# Fitting a nanobody to a DUF2958 protein

The surface this nanobody covers runs across several strands bearing two tryptophans, along the side of a helix, and onto a loop carrying a phenylalanine. It belongs to a bacterial DUF2958 domain-containing protein. Every structure and binding effect described here is a computational prediction, not a measurement.

Target sequence: MKMMTKELVSAFAKQGDTDGKGEEKTQVLAHFFTGSWDWWATEYDPKDRVFFGLVKGFEVELGSFSLDELEQNSCNVKPFGGVERDLYWQPKSLAEVRRSINGNGR

Starting nanobody: DVQLVESGGGLVQAGGSLRLSCAASGFTISDSDTYWGRQAPGKGREWVSGIGARGGGTAYASSVKGRFTISRDNAKNTLYLQMNNLKPEDTALYYCVKQEIDHSPEEASIKIYDYWGQGTQVTVSS

Structure prediction before any mutation:
């Protein structure tokens, strides 16, 4: 399972910097998960290989997370409990993702 | 120190039931993702069932769904696996696992650690 694809790199490049766009217009282009943790990516910096997005663990907060560390902890390396990329993810707004969390969804 | 101590294994006839326990210490079990794994002789490790932190839900491998039930008693800091309608194929060393995820969004740092118990043997005779 690849954590990043050429298609995703292109999609993140097209969206670019999301500062100032508002959460209804900011698209979540990828979703990664393990256990009760979720990483929803809205931006990707190919130079540093770092995502920005919404992270749900104990708290729900915006922040950065490393592609290299997702790969180092992926299901390709850890047969149990590894991070997976959601292969059925359909892009949706960051606001929609927040609503699903608040509605006792994921 | 994180410790996980499994118990409740044994020899049982096919069709029987067992309840496994995993007593946790050094952490609060409801604050962690935890799961049961098993390893049959000569086979790789297999994920069996997991339960998420704080009501994150439960999940089961297809081979045990409908027969096994994972649960947690937060007051006793203990994870359980109720195993019904046991089959010889369920014969394995069963162990519980705590997954620790340490994430620093400011530093983009993700570290994931698994803590394993020693396991409890389940043997199902035909």
């Amino acid at each position: 399972m690849k954590m990043m694809t050429k298609e995703l790199v292109s999609a993140f490049a097209k969206q670019g910097d999301t500062d100032g766009k508002g959460e209804e217009k900011t698209q979540v282009l990828a979703h990664f998960f393990t256990g009760s943790w979720d990483w929803w990516a809205t931006e990707y910096d190919p130079k540093d290989r770092v995502f920005f997005g919404l992270v749900k663990g104990f708290e729900v907060e915006l922040g950065s997370f490393s592609l290299d560390e997702l790969e180092q902890n992926s299901c390709n390396v850890k047969p149990f409990g590894g991070v997976e990329r959601d292969l059925y993810w359909q892009p949706k707004s960051l606001a929609e993702v927040r609503r699903s969390i608040n509605g006792n969804g994921r | 120190d994180v410790q996980l101590v499994e118990s409740g294994g044994g020899l049982v006839q096919a069709g029987g039931s067992l309840r496994l326990s995993c007593a946790a210490s050094g952490f609060t079990i409801s604050d962690s993702d935890t799961y049961w794994g098993r390893q049959a002789p000569g086979k790789g490790r297999e994920w069996v069932s997991g339960i998420g932190a704080r009501g994150g839900g439960t999940a089961y491998a297809s081979s045990v769904k409908g027969r096994f039930t994972i649960s947690r008693d937060n007051a006793k800091n203990t994870l359980y696996l109720q195993m019904n309608n046991l089959k010889p194929e369920d014969t394995a060393l069963y162990y519980c696992v705590k997954q620790e995820i340490d994430h620093s969004p400011e530093e983009a740092s993700i570290k994931i650690y698994d803590y394993w118990g020693q396991g409890t043997q389940v043997t199902v005779s035909s």

Numbering is sequential along each chain and follows no antibody scheme. The 126-residue binder starts with its third binding loop, CDR3, lying across the strands and helix, while CDR1 and framework residues meet target Phe80. Each trial makes one or two swaps in the running best, and only predicted improvements are carried forward.

## The strand edge and CDR1

Trial 1. Tighter or looser binding after P105W?

Result: Looser, by prediction. Binder Pro105 in CDR3 rests against target Glu61 and Gly63 and shares a backbone hydrogen bond with Ser64. The variant cannot be placed reliably, so its contacts are unknown. Tryptophan may be too bulky here, or the loop may need proline's rigidity.

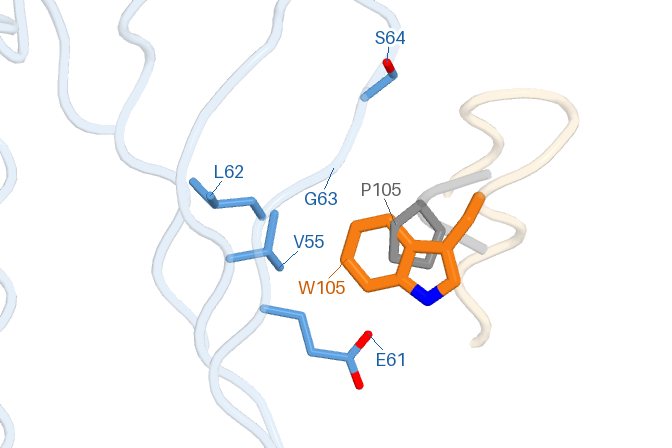
P105W near target Glu61, Gly63 and Ser64, with the old side chain gray, the new one orange and target residues blue. In every panel, a dashed line is a polar contact in that particular model; the text follows the consensus of the predictions, so the two can differ.

Trial 2. What outcome is expected for D33E+S104E relative to the running best?

Result: Likely comparable binding. Binder Asp33 in CDR1 hydrogen-bonds to target Ser36, while the longer glutamate finds no lasting partner. In CDR3, Ser104 only grazes target Ser64, and Glu104 holds no contact. Neither swap is kept.

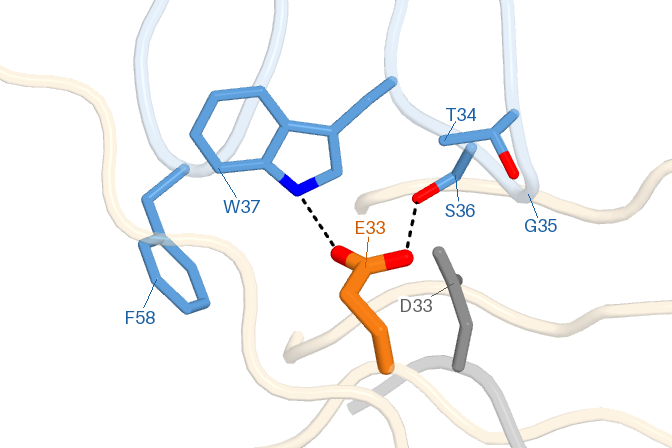
D33E beside target Gly35, Ser36 and Trp37.

Trial 3. Suppose Y35I is introduced into CDR1. What happens to binding?

Result: Probably little change. Isoleucine meets target Phe80 just as tyrosine does. Binder Val97 also reaches that ring, while Pro105 loses target Gly63. A branched hydrophobic side chain seems an adequate substitute in this design, but Tyr35 stays.

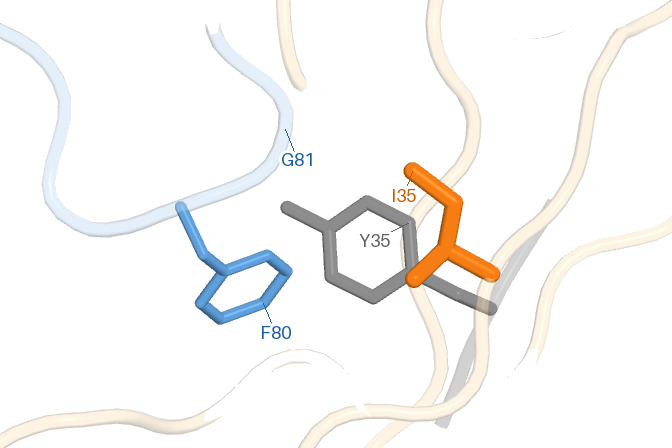
Y35I next to target Phe80 and Gly81.

## The tryptophan pair and the helix

Trial 4. Is R54Y+I101V worth synthesizing if the goal is tighter binding?

Result: Probably not; predicted binding is about the same. In CDR2, Arg54 has no stable partner, and tyrosine only brushes target Phe58. In CDR3, valine keeps isoleucine's hydrophobic contacts with target Trp37 and Trp39. The starting design remains the running best.

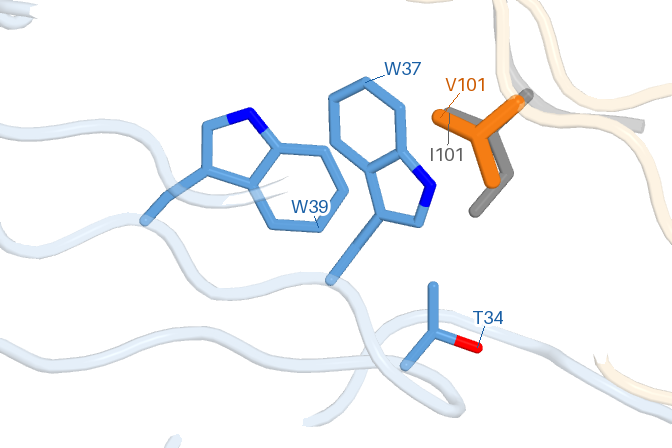
I101V facing target Thr34, Trp37 and Trp39.

Trial 5. Does binding get worse or better with R54D+I112R?

Result: Worse, the prediction says. Binder Arg54 has no regular contact to lose, whereas Ile112 in CDR3 leans on Asn73 of the target helix. The variant has no dependable pose. Either the charge reversal at 54 or the new charge at 112 could be responsible.

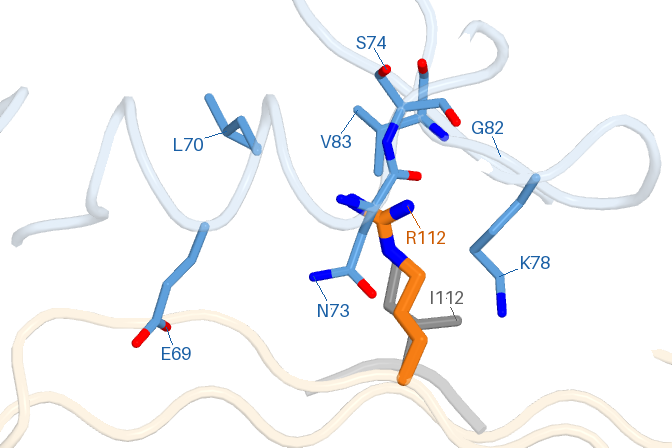
I112R near target Asn73 and Lys78, with the variant laid onto the earlier design's pose.

Trial 6. How does I101V alone compare with the running best?

Result: It is predicted to outperform it, and becomes the new running best. Valine, one carbon smaller, still touches target Trp37 and Trp39. Binder Asp31 gains a backbone hydrogen bond with target Ser36, and binder Gln99 a hydrogen bond to target Thr34. The smaller side chain may let its neighbors settle closer. By implication, R54Y offsets this benefit in trial 4.

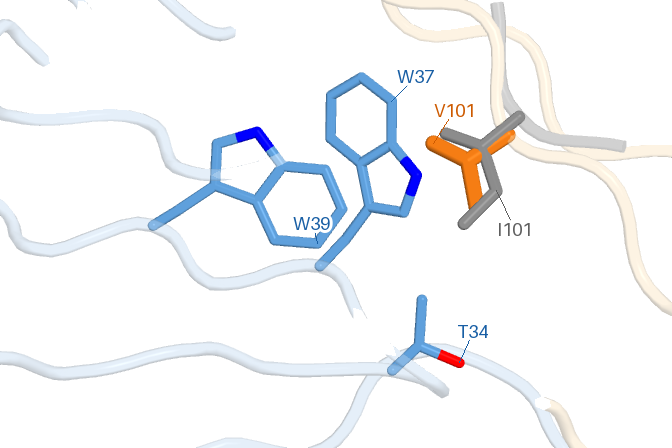
I101V beside target Trp37, Trp39 and Thr34.

Trial 7. Tighter or looser binding after I112F?

Result: Much looser, as modelled. Binder Ile112 sits against target Asn73, but with phenylalanine no convincing arrangement emerges. A rigid aromatic ring is plausibly too large for the space beside the helix.

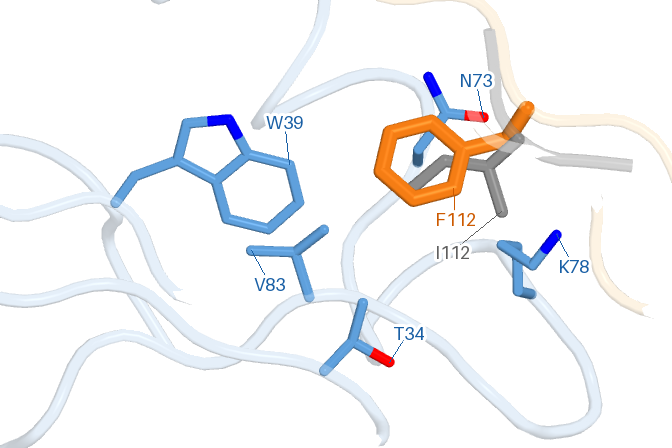
I112F among target Trp39, Asn73, Lys78 and Val83.

## Where CDR1 and CDR3 meet the target

Trial 8. What is the expected outcome of Y35S+I112Q?

Result: Binding is likely to be greatly impaired. Serine removes the binder ring that meets target Phe80, and glutamine puts a polar group where isoleucine meets target Asn73. Lost hydrophobic surface is a reasonable suspect, but the new contacts are uncertain and the swaps cannot be separated.

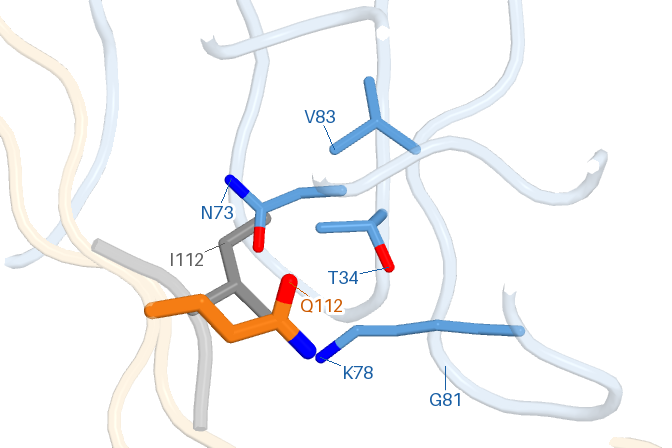
I112Q near target Asn73, Lys78 and Gly81.

Trial 9. Suppose the binder takes D33Y+A108K. What happens?

Result: Binding is predicted to weaken sharply. In the running best, binder Asp33 lies against target Phe80 and Gly81. Ala108 in CDR3 nestles among target Val50, Ser64 and Phe65, its backbone hydrogen-bonded to that of Ser66. Both replacements are much larger and could crowd the interface, though there is no trustworthy pose to confirm it.

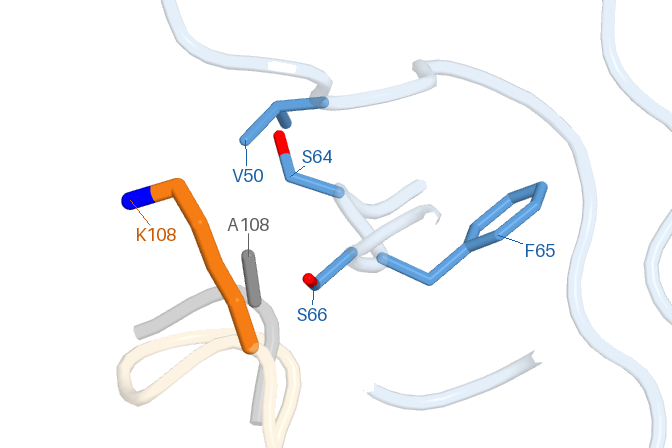
A108K beside target Val50, Ser64, Phe65 and Ser66.

Trial 10. Is T34M+Q99T worth making for tighter binding?

Result: Yes, likely worth it: the predicted gain is large, and both swaps join the running best. In CDR1, binder Thr34 skims target Phe80, while Met34 has no consistent contact. In CDR3, Gln99 hydrogen-bonds to target Thr34 and the Gly82 backbone, whereas the shorter Thr99 fits against Phe80 and Gly81.

The binder also shifts. Its Asp33 leaves target Phe80 to touch Gly35 and hydrogen-bond with both the side chain and backbone of Ser36. Binder Asp31 and Ala53 lose their links to target Ser36 and Gly35, respectively. This reseating may explain the gain, but neither swap can take sole credit.

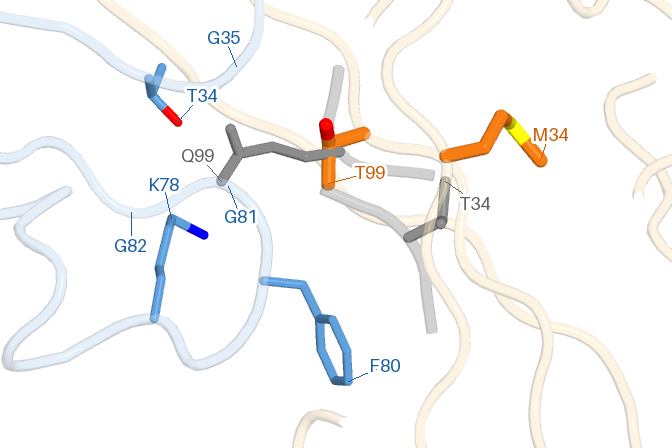
T34M+Q99T with target Thr34, Phe80, Gly81 and Gly82.

Trial 11. Does D33L make binding worse or better?

Result: Far worse, by prediction. Leucine still touches target Gly35, but its side chain cannot make aspartate's hydrogen bonds to Ser36. Binder Arg54 loses its contact with target Phe58, and Val97 and Thr99 lose target Phe80. A salt bridge gained between binder Asp114 and target Lys78 does not compensate.

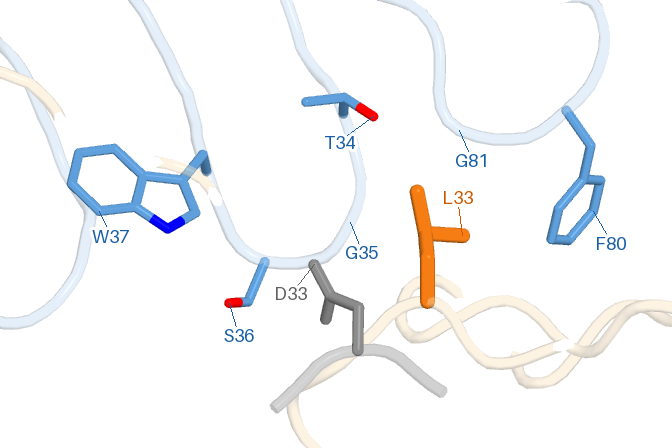
D33L next to target Gly35, Ser36 and Phe80.

Trial 12. How does D33S+S109N measure up to the running best?

Result: It is expected to underperform by a wide margin. Binder Ser33 only grazes target Thr34 and Gly35, leaving Ser36 behind, and binder Arg54 and Thr99 again lose target Phe58 and Phe80. Position 109 in CDR3 brushes target Glu69 either way, so suspicion falls on 33. Given the neutral result of trial 2, Asp33 may matter more since the binder shifted.

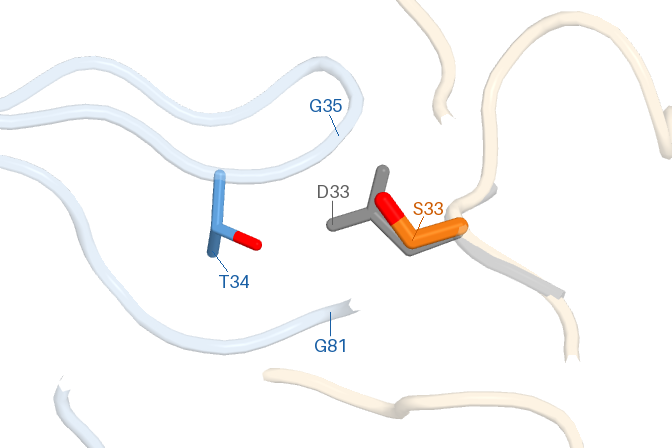
D33S near target Thr34, Gly35 and Gly81, with the old binder laid onto the new pose.

## From Trp37 to the Phe80 loop

Trial 13. Tighter or looser binding after V101L?

Result: Looser, as computed. Leucine keeps valine's contacts with target Trp37 and Trp39, but binder Ile110 loses target Phe65, and binder Tyr35 replaces Thr99 against target Gly81. Both leucine and isoleucine trail valine, suggesting that an extra carbon here disturbs the fit nearby.

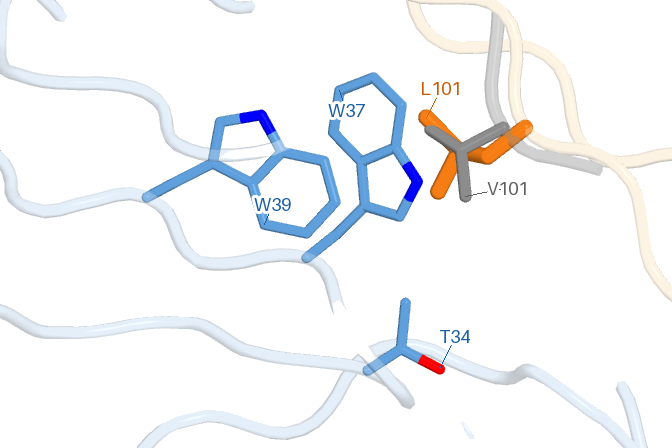
V101L facing target Thr34, Trp37 and Trp39.

Trial 14. What outcome is expected from V97M+I112L, both in CDR3?

Result: Likely impaired binding. Methionine retains valine's contact with target Phe80. Leucine still meets target Asn73 and Lys78 but lacks Ile112's backbone hydrogen bond to Lys78, and binder Thr99 parts from target Phe80 and Gly81. Both swaps preserve hydrophobic character, so shape is the likelier problem, at either site.

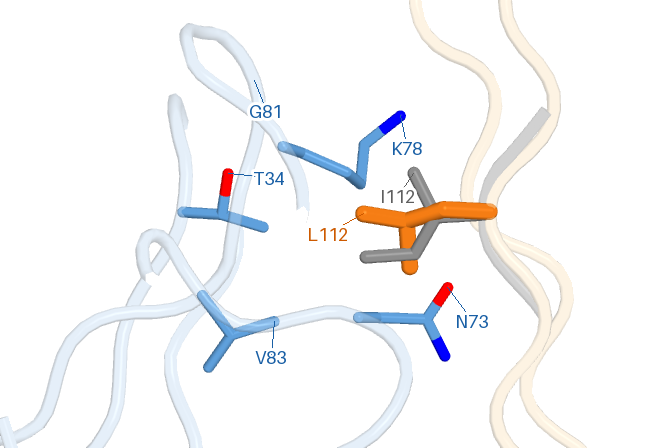
I112L among target Asn73, Lys78, Gly81 and Val83.

Trial 15. Suppose D33N+V101P goes in. What happens to binding?

Result: It is predicted to weaken greatly. The binder shifts, and Asn33 trades target Ser36 for a hydrogen bond to target Thr34 and contact with Phe80 and Gly81. Binder Pro101 touches target Thr34 and Trp37 but loses Trp39. Removing the charge, constraining the backbone, or both could be to blame.

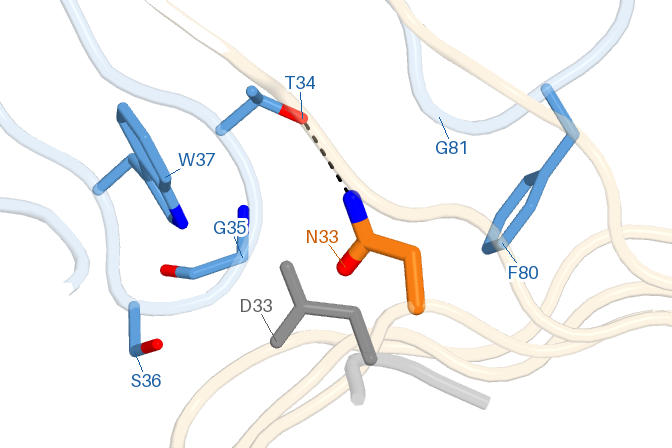
D33N with target Thr34, Ser36, Phe80 and Gly81.

Trial 16. Is Y35M worth synthesizing for a tighter binder?

Result: No, it is expected to bind far worse. Methionine keeps tyrosine's contact with target Phe80 and adds Gly81, but binder Thr99 loses both, and Ile112 loses its backbone bond to target Lys78. Since isoleucine is tolerated at 35 in the starting design, the trouble may be competition with Thr99 more than the missing ring.

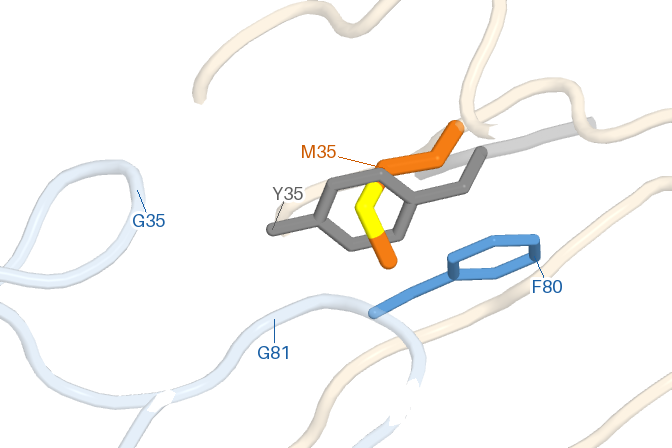
Y35M beside target Gly35, Phe80 and Gly81.

## CDR3 along the strands

Trial 17. Does binding get worse or better with A108G?

Result: Much worse, according to the prediction. Glycine preserves the backbone hydrogen bond with target Ser66 but gives up alanine's contacts with Val50, Ser64 and Phe65. Binder Thr99 and Pro105 lose contacts too. Alanine's methyl group appears to seat the loop, and glycine's flexibility may add to the cost.

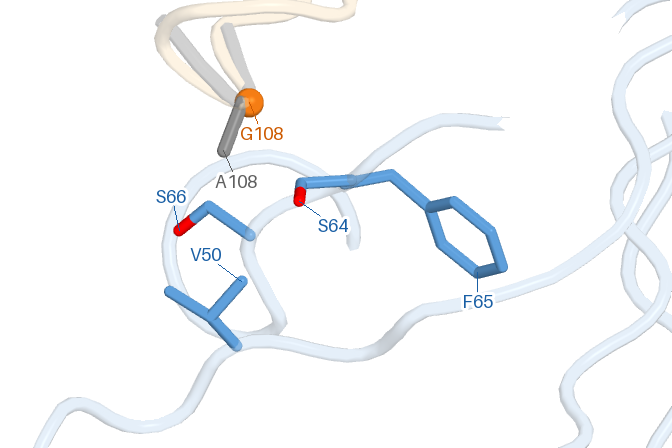
A108G near target Val50, Ser64, Phe65 and Ser66.

Trial 18. How does H103F compare with the running best?

Result: It is predicted to outperform it, and the swap is kept. Phenylalanine gives up histidine's hydrogen bond to the target Ser64 backbone but stays against Trp37 and Val55. Binder Ser109 gains a hydrogen bond to target Glu69, and Ile112 reaches target Gly81. A nonpolar ring plausibly suits this greasy patch well enough to outweigh the lost bond.

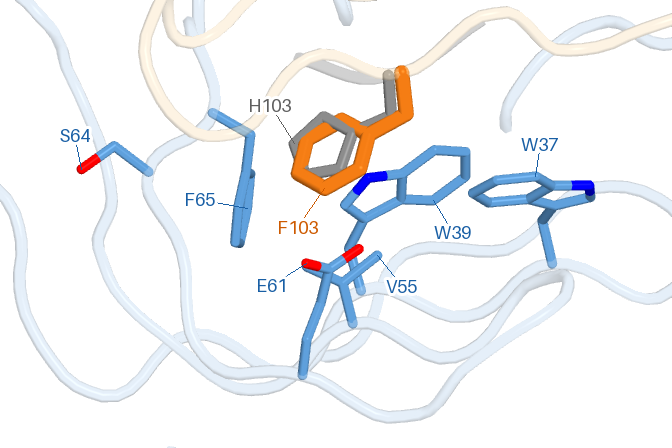
H103F among target Trp37, Trp39, Val55 and Ser64.

## The whole interface

The best design overall carries T34M+Q99T+I101V+H103F. It is predicted to bind far better than the start, and its interface is modelled with confidence.

Final nanobody: DVQLVESGGGLVQAGGSLRLSCAASGFTISDSDMYWGRQAPGKGREWVSGIGARGGGTAYASSVKGRFTISRDNAKNTLYLQMNNLKPEDTALYYCVKTEVDFSPEEASIKIYDYWGQGTQVTVSS

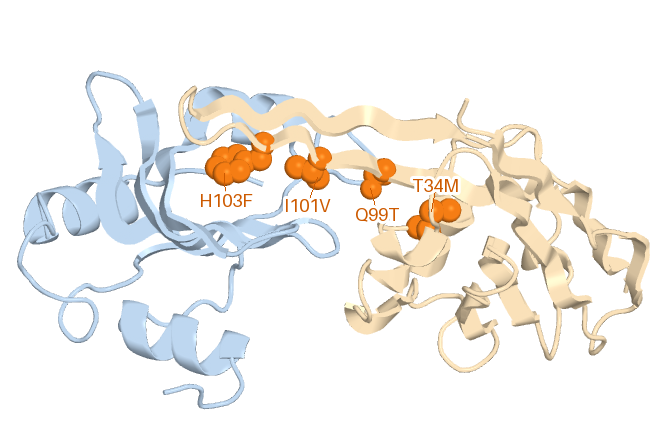
The final complex, with the target pale blue, the binder pale orange and side chains that differ from the start as orange spheres.

Over the target's strands, the predictions favor closely sized hydrophobic side chains in CDR3: valine at 101 on target Trp37 and Trp39, phenylalanine at 103 on Trp37 and Val55, proline at 105 by Gly63, and alanine at 108 against Val50 and Phe65. Toward the helix, binder Ile110, never varied, meets target Trp39, Phe65 and Leu70, while binder Ile112 fits against target Asn73 and Lys78.

Around target Phe80, they favor a nest of aromatic and compact side chains: binder Tyr35, Trp47, Tyr95, Val97, Trp116 and Thr99, the last introduced together with Met34. At target Ser36, the final pose favors a hydrogen-bonding aspartate at binder position 33.

They argue against extra bulk at binder positions 101, 105 and 112, glycine at 108, methionine at 35, and uncharged replacements for Asp33. They also give little reason to chase one polar contact at the expense of overall fit: the salt bridge from binder Asp114 to target Lys78 returns in several variants that are nonetheless predicted to bind worse.